# Side-chain requirements of a minibinder against Clp protease

The starting design is a helical minibinder of 68 residues, directed against Clp protease from Roseobacteraceae.

Target sequence: MPNRLTFATAQWQGETVLTLTGRIAEGDATRFNDYLESLEILPSQVYLNSPGGSVSDALTIGRALRAQSMNTVMSASDICLSACPYILAAGVTRIADPDAMIGVHQHYFGQNTVLPAFVAVEQIQRGQGEVMSYLQEMGVDPLIMQPALMTPSDEIYLLTPVEQSTYRLITNGEPA

Starting design: MSEEGREVLEGLTARGDNAEKLELHYGLLMEAFAELLGPEATEEQIDAKVVKELRQFLERVKALAAAQ

Predicted starting complex, target first:
Amino acid sequence: MPNRLTFATAQWQGETVLTLTGRIAEGDATRFNDYLESLEILPSQVYLNSPGGSVSDALTIGRALRAQSMNTVMSASDICLSACPYILAAGVTRIADPDAMIGVHQHYFGQNTVLPAFVAVEQIQRGQGEVMSYLQEMGVDPLIMQPALMTPSDEIYLLTPVEQSTYRLITNGEPA
Amino acid sequence: MSEEGREVLEGLTARGDNAEKLELHYGLLMEAFAELLGPEATEEQIDAKVVKELRQFLERVKALAAAQ
């Protein structure tokens, strides 16, 4: 997997689709916005294959996708882990093959791990509040944060297809 | 891939999943956990994490099927 997002457009069944592949690196949101501005025809569909990365960049990319009313899609052979589900959540329609692997876990929201514990806790809590608001705005049930918050950052909770629908992460063809 | 990894993939295949795609997912999960665990993690430690998460996933899938 690439160490930062790779952006590509391709023709698929007469439509222009966008692919986002690789780790979500810091600065990828800026790179993503620049990439969209370079396109003559904006894609309507975004395919994701990502192990996650920067939460802040994922949220910013997601808001850019939603502003353009794009859909998000997971293919059977692909993964969407950690921060990637926040980009997936931004699709107006959110589609996943039942074989796609989608997973969540805890995040760090500070850049300096040497901070005193009470400062780190405050930063984490603020970040969780921002994620909660983002999920509600995108039409995903914020309760999806429960398995995420219960899962250490060195583990991954893989969501079943039933859980994906229950939290409305996947819309099964209906608009968010 | 460990022997334990083969066993968990066999469990997922038995429910109808495509074996070739499961091996690809296993490789992608190995890469993801290598990043999460850091440069000092051994391949055996990384594989143990992947197996643990896939077993828990398989158990949740089985539990949902049994409840229907």

The structures and binding outcomes described here are all predictions, with no experimental measurements behind them.

The binder engages mainly through its second and third helices. Along helix 2, K21, H25 and L28 cover the region around target A76, S77 and I79, while F33 and L36 meet target I156. On helix 3, K49 and K52 form salt bridges with the target's acidic pair D154 and E155, and F57, R60 and L64 follow the target chain from Y157 to V162. In a binder loop, D17 lies near target D99.

Each variant makes one change to the reference, the best design up to that point.

## 1. F33I

According to the prediction, the F33I variant binds about as well as the reference. On helix 2, F33 rests against target E155 and I156, whereas the smaller isoleucine only grazes the latter. The ring's packing therefore seems dispensable, or is offset by a new contact between binder K49 and target E155. The reference stays as it is.

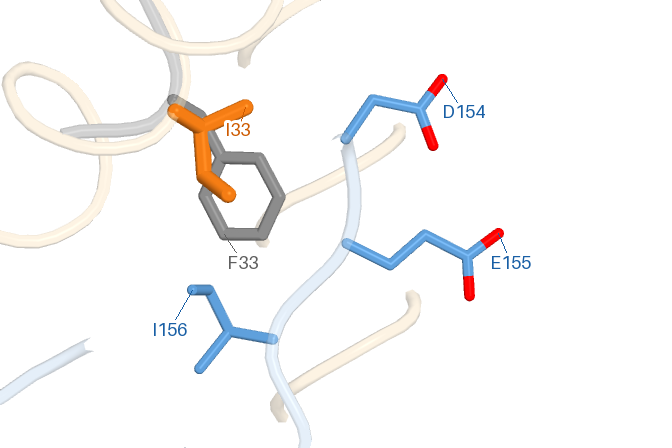
F33I beside target D154, E155 and I156, with the old side chain in gray, the new one in orange and target residues in blue. The close-ups each come from a single predicted structure, whose polar contacts are dashed; some don't hold up in repeat predictions, and the text doesn't count them.

## 2. L64E

With L64E, predicted binding improves greatly relative to the reference. The helix 3 leucine lies against target T160 and V162. Glutamate preserves both contacts and adds a hydrogen bond to the threonine, which plausibly outweighs the like charge of nearby target E163. Elsewhere, binder E53 gains a hydrogen bond to the backbone of target I156, and binder K49 loses its salt bridge with target E155. This variant becomes the reference.

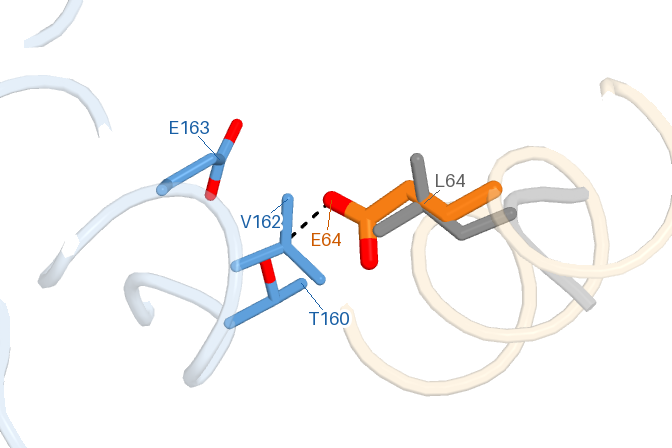
L64E with target T160, V162 and E163.

## 3. F33I in the L64E background

Per the model, F33I probably leaves recognition of the target intact when E64 is present. Isoleucine again gives up target E155 and scarcely reaches target I156, while new contacts appear elsewhere, including a salt bridge from binder R60 to target E163. Agreement across two backgrounds suggests that this position does not require an aromatic ring. The reference keeps F33.

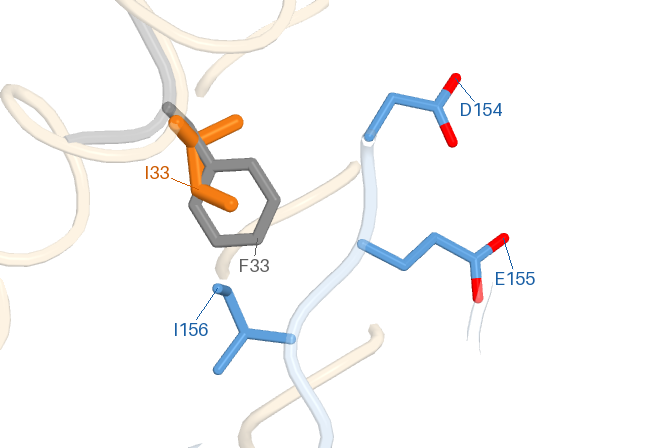
F33I shown against target D154, E155 and I156.

## 4. F57P

Consider F57P, which is predicted to worsen binding. From helix 3, F57 spans target L158, L159 and T160, but proline reaches only the first. Proline also lacks the amide hydrogen that a helix uses for backbone bonding, so both lost packing and helix strain may contribute. New backbone hydrogen bonds from binder A14 and R15 to target D99 apparently do not compensate, and F57 is retained.

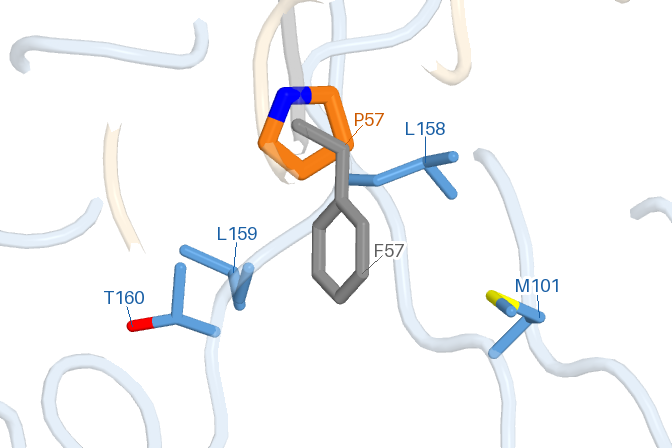
F57P with target M101, L158, L159 and T160.

## 5. L36G

L36G seems neutral for computed binding. L36, on helix 2, contacts target H105 and I156, whereas glycine merely brushes target S153 and D154. New packing by binder L29 on target L158 and by binder L37 on target D154 may make up for the missing side chain. The change is not carried forward.

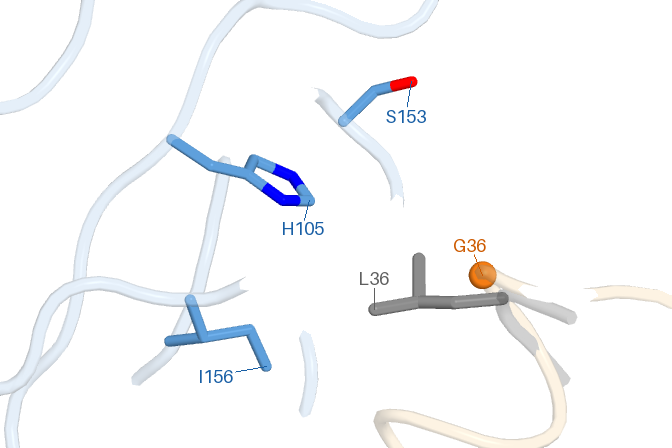
L36G near target H105, S153 and I156.

## 6. L36P

The prediction has the L36P variant binding far worse than the reference. Proline gives up the leucine's contacts with target H105 and I156 and only skims target S153. Glycine loses the same packing without penalty, so the contacts do not explain the difference. Distortion of helix 2 by the rigid proline ring is a likelier cause, and L36 stays.

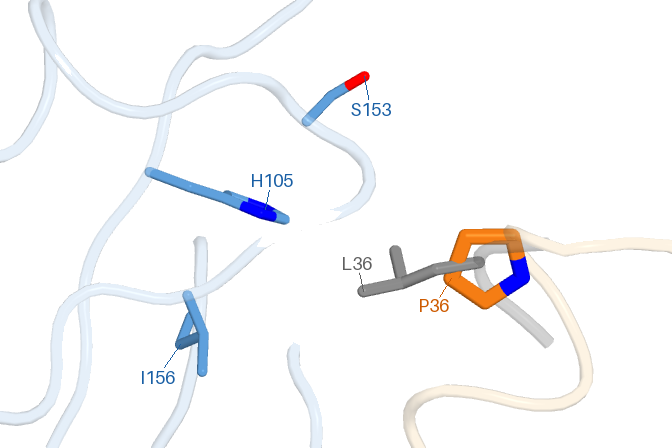
L36P beside target H105, S153 and I156.

## 7. F57E

For F57E, modelled binding deteriorates sharply relative to the reference. Like proline, glutamate holds on to target L158 but loses target L159 and T160. Because glutamate is comfortable in a helix, the two results together point to the lost ring packing as a shared cause. Placing a charge against a largely nonpolar patch probably adds to the cost. The reference is unchanged.

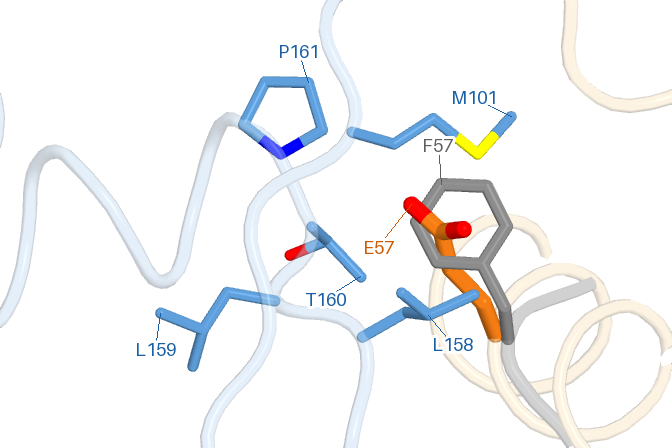
F57E with target M101 and the target stretch from L158 to P161.

## 8. L36M

In the model, L36M probably preserves recognition of the target. Methionine, flexible and close to leucine in size, makes the same contacts with target H105 and I156, and the rest of the interface is undisturbed. This conservative exchange offers no evident advantage and is not adopted.

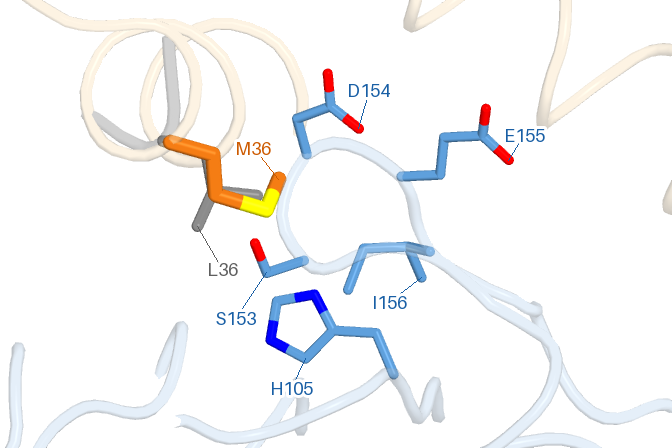
L36M with target H105 and the target loop from S153 to I156.

## 9. E64Y

Next comes E64Y, which is expected to weaken binding. Tyrosine still lies against target T160 and V162, and it adds packing and a hydrogen bond with target E163. However, it loses the glutamate's hydrogen bond to target T160, which suggests that this particular bond is worth more than the added contacts. The reference retains E64.

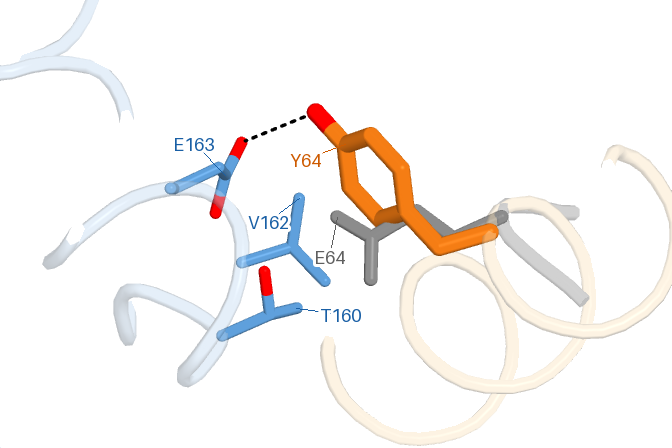
E64Y alongside target T160, V162 and E163.

## 10. K21I

K21I appears to help predicted binding. Both side chains rest on target A76 from helix 2, and the only new contact is between binder H25 and target A100, so the contacts explain little. One possibility is that a compact nonpolar residue suits the alanine's methyl group better than lysine, whose charge prefers water. The new reference carries K21I together with L64E.

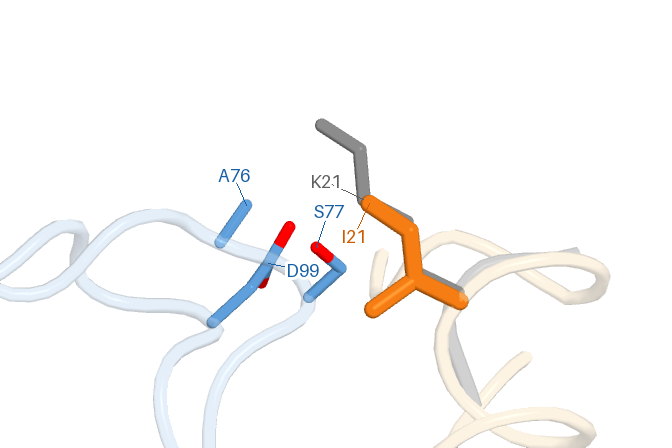
K21I with target A76, S77 and D99.

## 11. L28K

According to the calculation, the L28K variant binds much as the reference does. L28, on helix 2, touches target M1 and I79. Lysine keeps the latter contact and trades the former for a hydrogen bond to the backbone of target S77 and a salt bridge with target D78. These polar gains may only repay the lost packing and the cost of removing water from the charges. L28 remains.

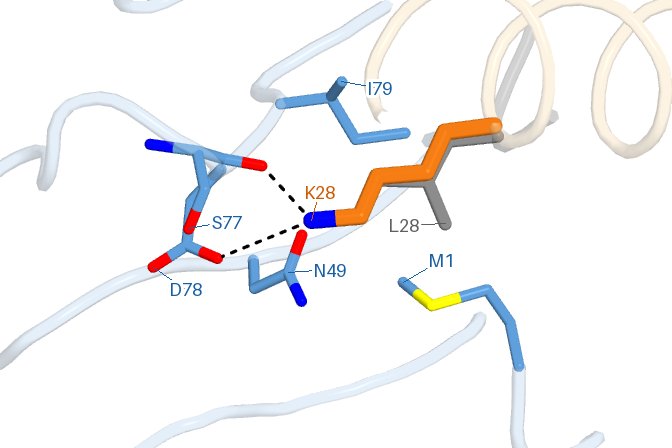
L28K among target M1, N49, S77, D78 and I79.

## 12. L37I

With L37I, predicted binding persists essentially unchanged. Leucine and isoleucine alike make only glancing contact with target D154 from helix 2. At the edge of the interface, the branching of the side chain seems to matter little, and the reference keeps L37.

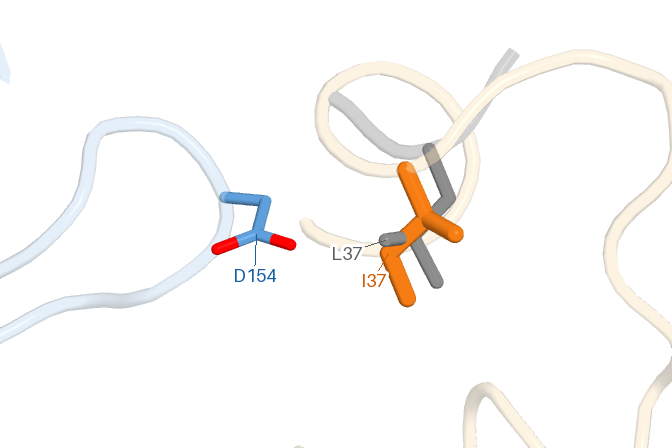
L37I next to target D154.

## 13. L24T

Per the model, L24T probably has little effect on recognition of the target. This helix 2 position hardly reaches target S77 with either leucine or the smaller, polar threonine. Binder H25 gains a hydrogen bond to the backbone of target D99, without apparent benefit. The change is set aside.

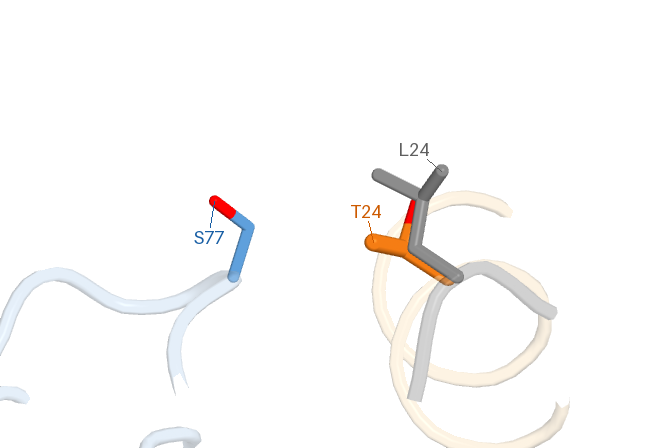
L24T next to target S77.

## 14. E64W

Consider E64W, which worsens binding in the prediction. Tryptophan retains contact with target V162 but loses both the packing and the hydrogen bond at target T160. Its loss of the same bond as tyrosine supports a role for that interaction. The bond from binder E53 to the backbone of target I156 also disappears, but it does so in some neutral variants too. E64 is kept.

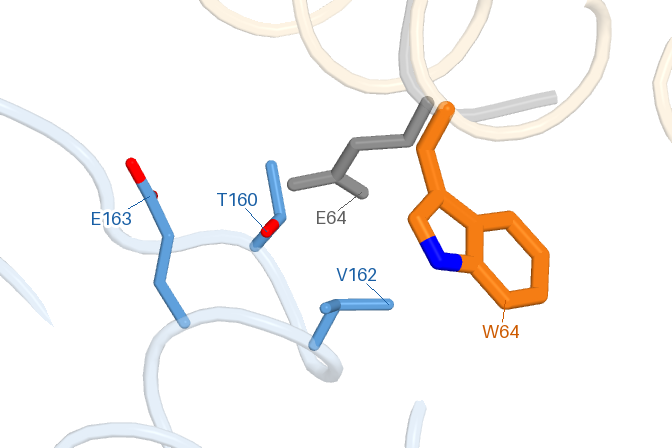
E64W with target T160, V162 and E163.

## 15. D17F

D17F seems to strengthen computed binding. In the binder's loop, D17 places a negative charge near that of target D99, whereas phenylalanine packs against this residue. Binder N18 and H25 also gain hydrogen bonds with target D99, each involving backbone atoms. Relief of repulsion and the new packing may both contribute, and this variant cannot separate them. It becomes the reference.

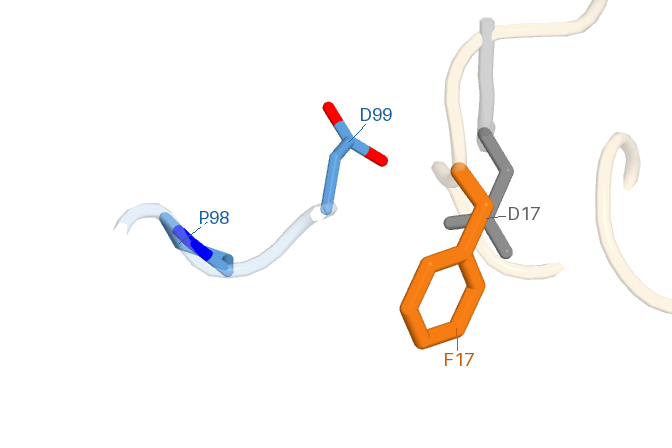
D17F beside target P98 and D99.

## The best design and what the target favors

The best design combines D17F, K21I and L64E. It is predicted to bind far better than the starting design, and its interface is modelled with confidence.

Final sequence: MSEEGREVLEGLTARGFNAEILELHYGLLMEAFAELLGPEATEEQIDAKVVKELRQFLERVKAEAAAQ

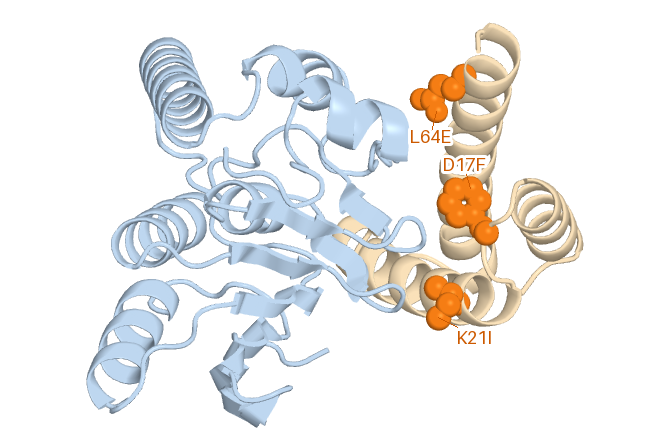
The whole final complex, with the target in pale blue, the binder in pale orange and the side chains that differ from the start as orange spheres.

The predictions favor a binder anchored by helix 3, with phenylalanine at 57 covering target L158 to T160 and glutamate at 64 accepting a hydrogen bond from target T160. They also favor nonpolar side chains at two other binder positions: isoleucine at 21 against target A76, and phenylalanine at 17 against target D99. Binder H25, K49, K52 and R60 supply hydrogen bonds and salt bridges in the final model, although no variant tests their importance.

Binder positions 24, 28, 33 and 37 tolerate the substitutions examined, and position 36 accepts methionine or even glycine. The predictions disfavor proline at helical positions 36 and 57, glutamate in place of the ring at 57, large aromatics at 64, and an aspartate facing target D99. Charge is best judged site by site, since the same glutamate that greatly improves predicted binding at 64 greatly weakens it at 57.